Interviewer: The target is bacterial 2-amino-4-hydroxy-6-hydroxymethyldihydropteridine pyrophosphokinase: MPSFPTPTDPKARFVSTSSTSNTHHTSENAILIAFGANLPTDQYGAPAQTLKAALEHLAKDGDVLVDCVSSFYETAPVPVSDQPWYVNGVARLSTDLSAHDLLSRLHDVESEFGRVRRERNAARVIDLDLVAYGRELIAEDGGIQVPHPRMAERAFVLLPLRDVAPGWVHPVLNRSVEDLISDLPSDQQIRQQADR

The starting antibody Fv, numbered sequentially along each chain, is: VH: EVQLVESGGGLVQPGGSLRLSCAASGFTFSSYDMHWVRQAPGKGLEWVSAITGTGKFTYYADSVKGRFTISRDNSKNTLYLQMNSLRAEDTAVYYCARGQITGFSPWGGFDVWGQGTLVTVSS VL: DIQMTQSPSSLSASVGDRVTITCQASQDIRYFVNWYQQKPGKAPKLLIYDADDLETGVPSRFSGSGSGTDFTFTISSLQPEDIATYYCQQGDYLPLTFGQGTKVEIK

Here is the predicted structure of the unmutated complex.
Amino acid sequence: MPSFPTPTDPKARFVSTSSTSNTHHTSENAILIAFGANLPTDQYGAPAQTLKAALEHLAKDGDVLVDCVSSFYETAPVPVSDQPWYVNGVARLSTDLSAHDLLSRLHDVESEFGRVRRERNAARVIDLDLVAYGRELIAEDGGIQVPHPRMAERAFVLLPLRDVAPGWVHPVLNRSVEDLISDLPSDQQIRQQADR
Amino acid sequence: EVQLVESGGGLVQPGGSLRLSCAASGFTFSSYDMHWVRQAPGKGLEWVSAITGTGKFTYYADSVKGRFTISRDNSKNTLYLQMNSLRAEDTAVYYCARGQITGFSPWGGFDVWGQGTLVTVSS
Amino acid sequence: DIQMTQSPSSLSASVGDRVTITCQASQDIRYFVNWYQQKPGKAPKLLIYDADDLETGVPSRFSGSGSGTDFTFTISSLQPEDIATYYCQQGDYLPLTFGQGTKVEIK
Repeated sequence: MPSFPTPTDPKARFVSTSSTSNTHHTSENAILIAFGANLPTDQYGAPAQTLKAALEHLAKDGDVLVDCVSSFYETAPVPVSDQPWYVNGVARLSTDLSAHDLLSRLHDVESEFGRVRRERNAARVIDLDLVAYGRELIAEDGGIQVPHPRMAERAFVLLPLRDVAPGWVHPVLNRSVEDLISDLPSDQQIRQQADR
Repeated sequence: EVQLVESGGGLVQPGGSLRLSCAASGFTFSSYDMHWVRQAPGKGLEWVSAITGTGKFTYYADSVKGRFTISRDNSKNTLYLQMNSLRAEDTAVYYCARGQITGFSPWGGFDVWGQGTLVTVSS
Repeated sequence: DIQMTQSPSSLSASVGDRVTITCQASQDIRYFVNWYQQKPGKAPKLLIYDADDLETGVPSRFSGSGSGTDFTFTISSLQPEDIATYYCQQGDYLPLTFGQGTKVEIK
């Protein structure tokens, strides 16, 4: 099983953005994606293994590097249901892809993994979303939204985000990740997965 | 048991203002993104505005940007829409709607709707 | 804005008929399409979310399918209480947008 770098062993990379500035690796300039799954697949097994396979697939062409991956977290469905808990995490990336091209790549990976789902009402195989792209603010009609419109409200994003970018500050709210965590609603049940 | 109840609609002249309220019950209000969706008489549905669960982010359709303000008071389980500089084309039934929470879906479907409140803008 | 184009704009069918409504998005929205039923004088009601998931309490004669840009909503056996206008809506990107609606009537 290939291993990903952990938050305690970050790797630096300079990343150019469409904003015409070179982006240095810092928590403030992080490129962050969120990932989730809640059902096993025949091909990859448990949700955590499916997510690891998806991250390997994302990085396979060398134009996206996975710098570190958070711990995996288990989160309860909201509203409460009989659906299995989700397995969630965040990865910090290095890439010269624009935010638009990166999001398109994430959707391509989702689509490839989702094509194995044929059952009605089956839970999604994987979800991948762009959470932040450095300090870029993008809000396009019918298009990309960066930072992700819901991230500041979700434990399943914020807790793993802290693992990979503890110094991250929301570029609109100007709030630290710790401040955003302290504001979370109490009914977002989340726990760190025991198997690292 | 989950309910949304709108109020505050009525007749108003062009250029006027009106504030709609939506009282929520039967669920943890602060966990859900909330929306306003309107329907002009005999027409289809048009999304108007959204606000995140804690109220930190708001979003608007271009047709209402700068004139409408969405807000919420989570201690009162109430969603609001302040409508200023009203125009005849704002005439519609206004629904408040709850957005589903599903995985990483950017915006869920609207799984709970109020009954609607009519806003009529005419001279 | 992502345009959602429904077909047909209206239809008449007999009780027991299979009814199919299509919805085309102007760009790829993955599977984030939702379908609503609106009866005269009432608020819309969510029937299908995320292309093919049935909302709780909705009869199994309603179904959805599709991904990308092309989506289909089906009533397998039309019932008198299904007289309504049906809307698709994309939930992937802001602004959220609805199809123009399909009015379903009984012959």

Designer: All structures and outcomes here are computer predictions, untested by experiment.

Interviewer: Take L:Y31->F with L:Y93->P, writing L: for light chain, H: for heavy and no prefix for target residues.

Designer: L:Y31 hydrogen-bonds to R124 and D127, and L:Y93 rests against G142 and G143. The variant ranks far lower, with no reliable pose. Losing the L:Y31 hydroxyl or constraining CDR-L3 with proline could be responsible.

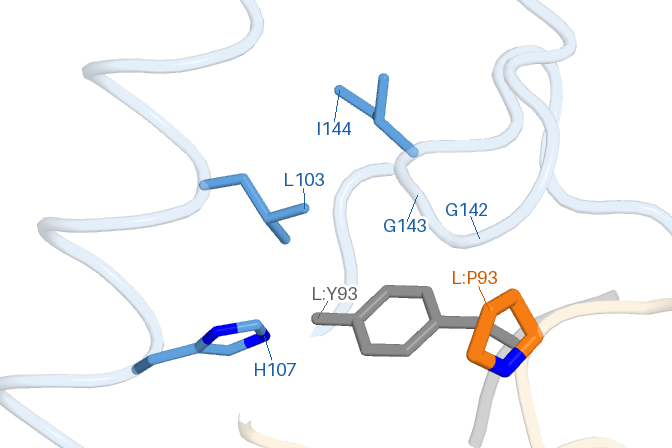
L:Y93->P near G142 and G143, with the old side chain gray, the new one orange and target residues blue. Here and below, any dashes link polar atoms that lie close in one sampled model; only those that persist from model to model count as bonds in the text.

Interviewer: What about H:K56->L, H:F104->M and L:R30->K?

Designer: H:K56 forms a salt bridge with D183, H:F104 nestles among A34, F35, G36 and F156, and L:R30 engages H107, E110 and D129. Predicted affinity decreases sharply, and the placement becomes uncertain. A charge, an aromatic ring and a guanidinium group disappear together, so no single cause emerges.

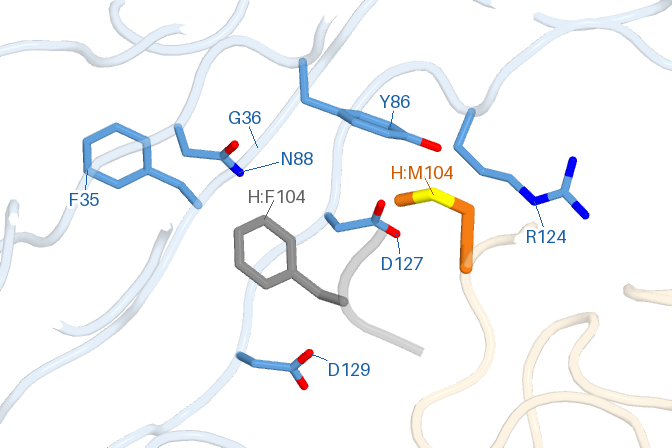
H:F104->M near F35, G36 and D127, with the variant laid onto the earlier pose.

Interviewer: And H:S31->H with L:Q27->T?

Designer: H:S31 hydrogen-bonds to D187, and L:Q27 to the G142 backbone. This pair underperforms badly in silico and yields no trustworthy pose. Threonine may be too short to reach G142, or histidine too bulky for its site.

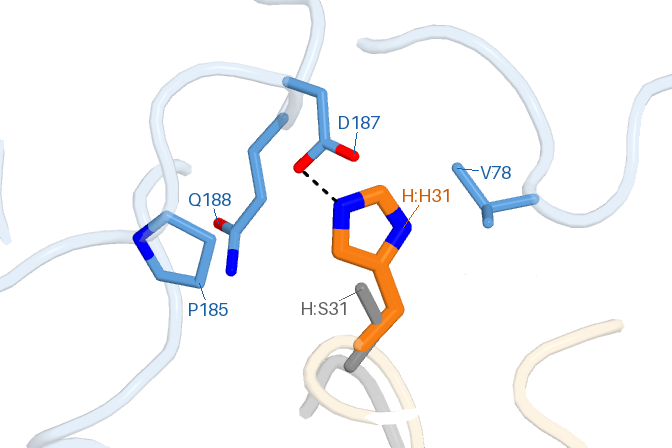
H:S31->H near P185 and D187.

Interviewer: Suppose we combine H:S31->Y, H:Y59->S and L:L94->F.

Designer: H:S31 bonds to D187, H:Y59 grazes P149, and L:L94 shares a backbone hydrogen bond with G142. The variant is predicted to bind much more weakly. Its pose is unresolved, so crowding by the new rings is only a guess.

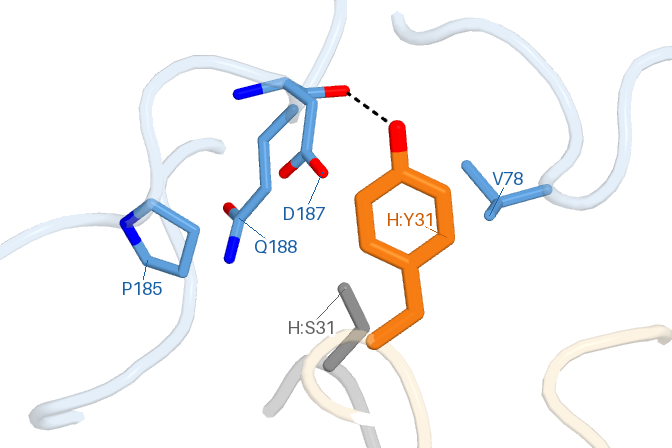
H:S31->Y near V78, P185 and D187.

Interviewer: How do H:S30->I and L:R30->L fare?

Designer: H:S30 only brushes P185, while L:R30 holds H107, E110 and D129. They rank far lower, without a dependable pose. Leucine cannot form arginine's salt bridges, which may contribute.

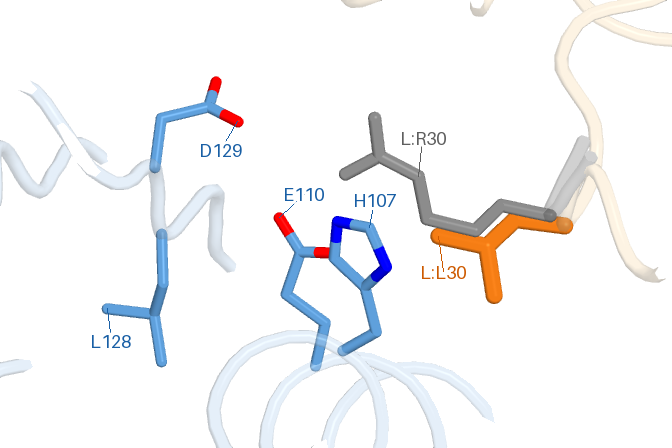
L:R30->L near H107, E110 and D129, with the variant laid onto the earlier pose.

Interviewer: What happens with H:G53->A and H:T102->V?

Designer: H:G53 lies lightly against E153, and H:T102 has no stable partner. Predicted affinity decreases steeply, and no convincing pose appears. Those sparse contacts don't explain it; perhaps the loops change shape.

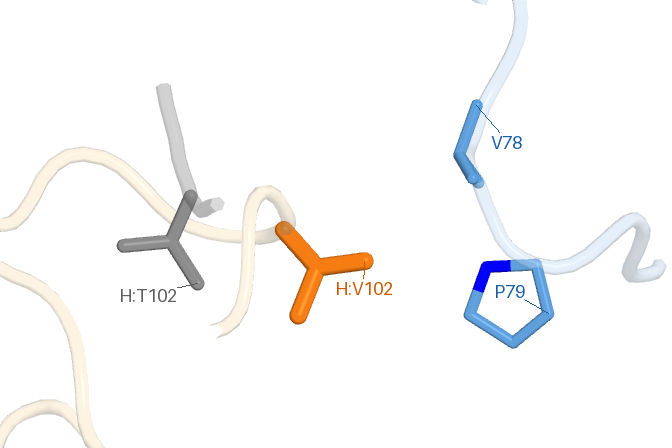
H:T102->V near V78 and P79.

Interviewer: Consider H:S31->M with H:Q100->E.

Designer: H:S31 has its D187 bond, and H:Q100 skims R150. The variant ranks far lower, again without a settled pose. Larger residues at H:31 keep accompanying losses, but never as the only replacement. The starting sequence remains the working design.

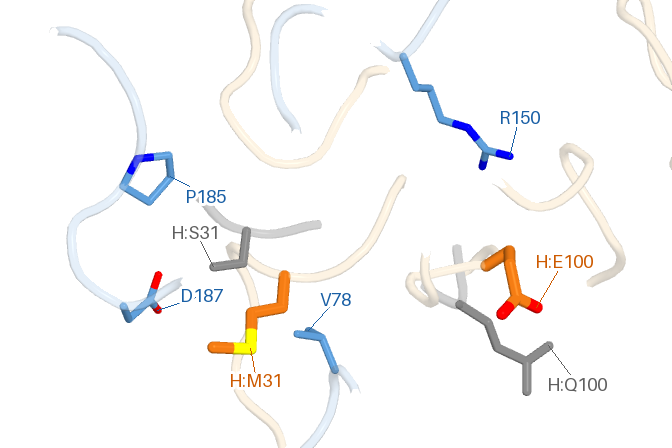
H:S31->M and H:Q100->E near R150, P185 and D187.

Interviewer: What do H:G55->R and H:G103->F do?

Designer: H:G55 makes no lasting contact, and H:G103 just reaches Y86 and F156. The variant is predicted to bind more tightly and becomes the working design. H:R55 hydrogen-bonds to the A152 and L180 backbones and, despite nearby R175, pairs with D183, which H:K56 releases. H:F103 settles against G36, Y86, N88 and F156. Both plausibly fill space that glycine leaves empty.

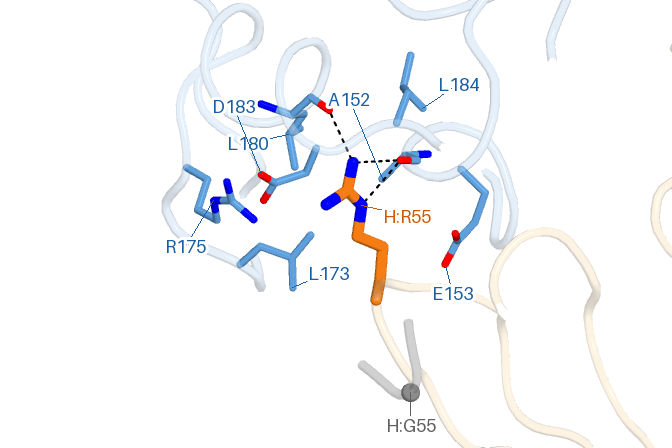
H:G55->R near A152, L180 and D183, with the old binder laid onto the new pose.

Interviewer: From there, what about H:P106->H and L:L54->Y?

Designer: H:P106 bonds to R150 through its backbone, while L:L54 has no regular partner. This variant ranks higher, so both replacements carry forward. H:H106 keeps that bond, and L:Y54 leans on R120 and makes a backbone hydrogen bond with N121. The pose also shifts, bringing H:F103 against F35 and D127, and H:F104 against V157. Either the added CDR-L2 contacts or the reseating could explain the gain.

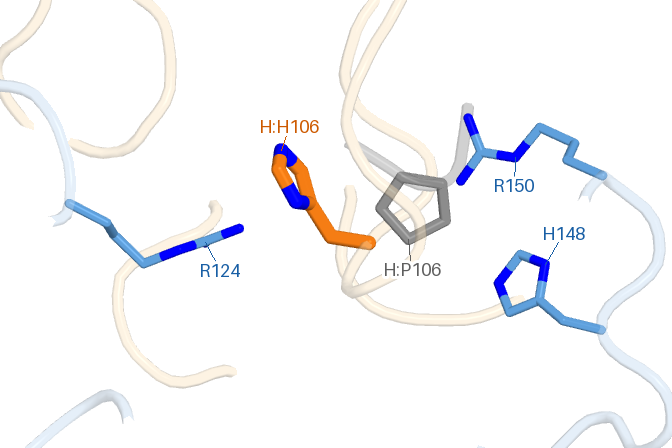
H:P106->H near R124, H148 and R150.

Interviewer: And H:F57->L with H:Y59->L?

Designer: H:F57 covers P149, V172 and L173, and H:Y59 also meets P149. The pair underperforms the working design by a wide margin in silico. H:L57 retains only P149, H:L59 loses steady contact, and H:R55 lets go of A152. This nonpolar patch seems to need broad rings to span it.

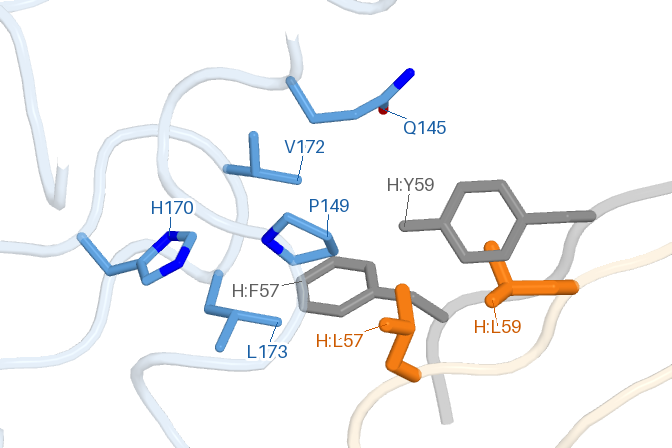
H:F57->L and H:Y59->L near P149, V172 and L173.

Interviewer: How about H:R55->Y with L:R30->L?

Designer: H:R55 binds D183 and the A152 and L180 backbones; L:R30 binds H107 and E110. Predicted affinity decreases. Tyrosine preserves the packing but loses the salt bridge and the bonds to A152 and L180, while leucine hardly reaches E110. Shape alone apparently cannot replace this polar chemistry, though the two effects aren't separated.

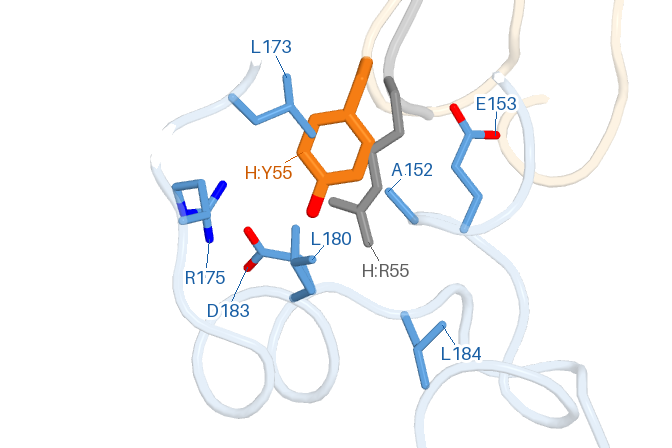
H:R55->Y near A152, L180 and D183.

Interviewer: Take H:Y32->V, H:F104->N and L:R30->T.

Designer: H:Y32 grazes V78 and P79, H:F104 sits among A34, V131, H148 and V157, and L:R30 holds H107 and E110. The variant is predicted to bind far more weakly. H:V32 and L:T30 have no steady contacts, H:N104 meets only D127, and neighboring H:F103 loses F35 and D127. A small polar amide probably fills this largely nonpolar pocket poorly, although the other replacements may contribute.

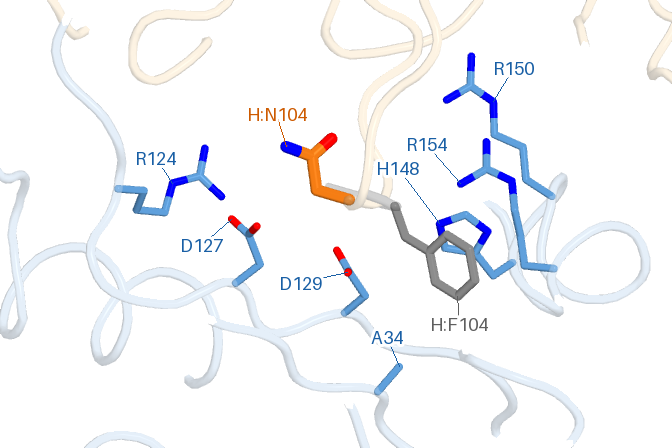
H:F104->N near A34, D127 and H148.

Interviewer: What comes of H:I101->D and L:Y54->L?

Designer: H:I101 rests on V78, and L:Y54 contacts R120 and N121. The variant ranks lower. Aspartate gains salt bridges with R150 and R154, but L:L54 drops the N121 bond and H:R55 loses A152. The new charge pairs may not repay those losses and the cost of shedding water.

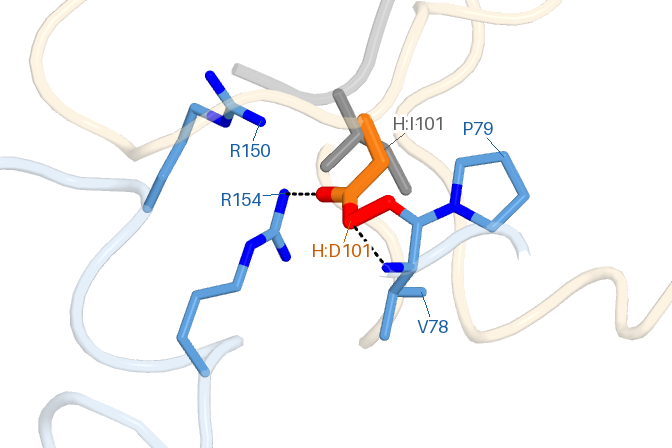
H:I101->D near V78, R150 and R154.

Interviewer: Now H:S31->D, H:T54->I and L:D53->N?

Designer: H:S31 bonds to D187, H:T54 contacts E153 and P185, and L:D53 forms a salt bridge with R115. The variant outperforms the working design in silico and replaces it. H:D31 trades D187 for contact with V78 and a backbone hydrogen bond with R154. H:I54 gives up a side-chain hydrogen bond but fits against E153 and P185. L:N53 loses the salt bridge while keeping N121 and A122. Closer packing may outweigh the lost polar contacts, but no replacement earns the credit alone.

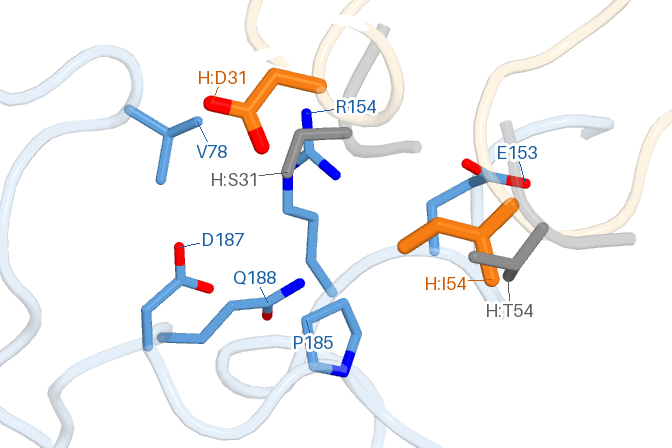
H:T54->I and H:S31->D near V78, E153, R154 and P185.

Interviewer: And H:R55->K with L:D52->N?

Designer: H:R55 ties together A152, L180 and D183, while L:D52 forms salt bridges with R115 and R117. Predicted affinity decreases greatly. Lysine keeps D183 but loses A152 and L180, suggesting that arginine offers more than charge. L:N52 hydrogen-bonds to R115 and N121 but forfeits its salt bridges, which may matter too.

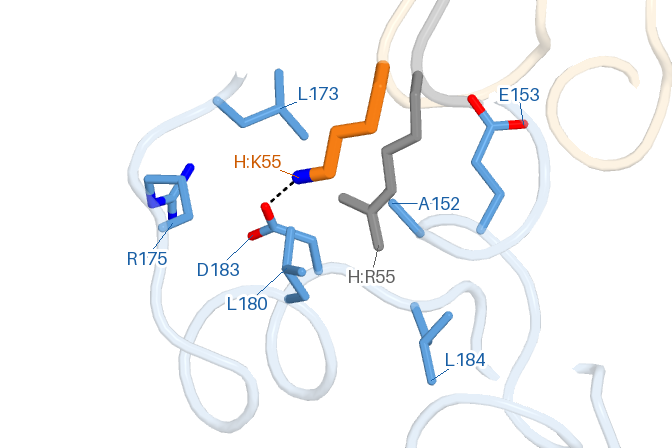
H:R55->K near A152, L180 and D183.

Interviewer: Which design is best overall?

Designer: The one carrying H:S31->D, H:T54->I, H:G55->R, H:G103->F, H:P106->H, L:D53->N and L:L54->Y. It ranks far higher than the start, with a confidently modelled interface: VH: EVQLVESGGGLVQPGGSLRLSCAASGFTFSDYDMHWVRQAPGKGLEWVSAITGIRKFTYYADSVKGRFTISRDNSKNTLYLQMNSLRAEDTAVYYCARGQITFFSHWGGFDVWGQGTLVTVSS VL: DIQMTQSPSSLSASVGDRVTITCQASQDIRYFVNWYQQKPGKAPKLLIYDADNYETGVPSRFSGSGSGTDFTFTISSLQPEDIATYYCQQGDYLPLTFGQGTKVEIK

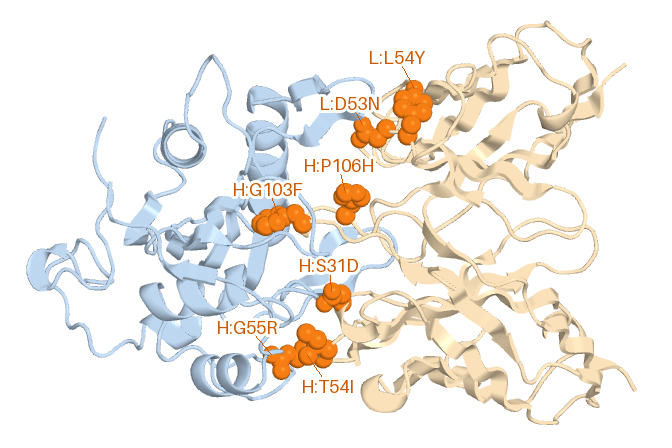
The final complex, with the target pale blue, the binder pale orange and side chains that differ from the start as orange spheres.

Interviewer: What does this target want from a binder?

Designer: The predictions favor aromatic rings at H:103 and H:104 in the pocket around F35, F156 and V157, and at H:57 and H:59 over the P149 patch. They favor arginine at H:55, reaching both D183 and nearby backbone, and at L:30, facing H107 and E110. Aspartate at L:52 suits R115 and R117, tyrosine at L:54 suits R120, and isoleucines at H:54 and H:101 suit P185 and V78. A compact residue fits H:31.

They disfavor shrinking those rings, exchanging either arginine even for lysine, and adding salt bridges at the expense of existing contacts. Since every variant combines replacements, each single-position preference remains an inference.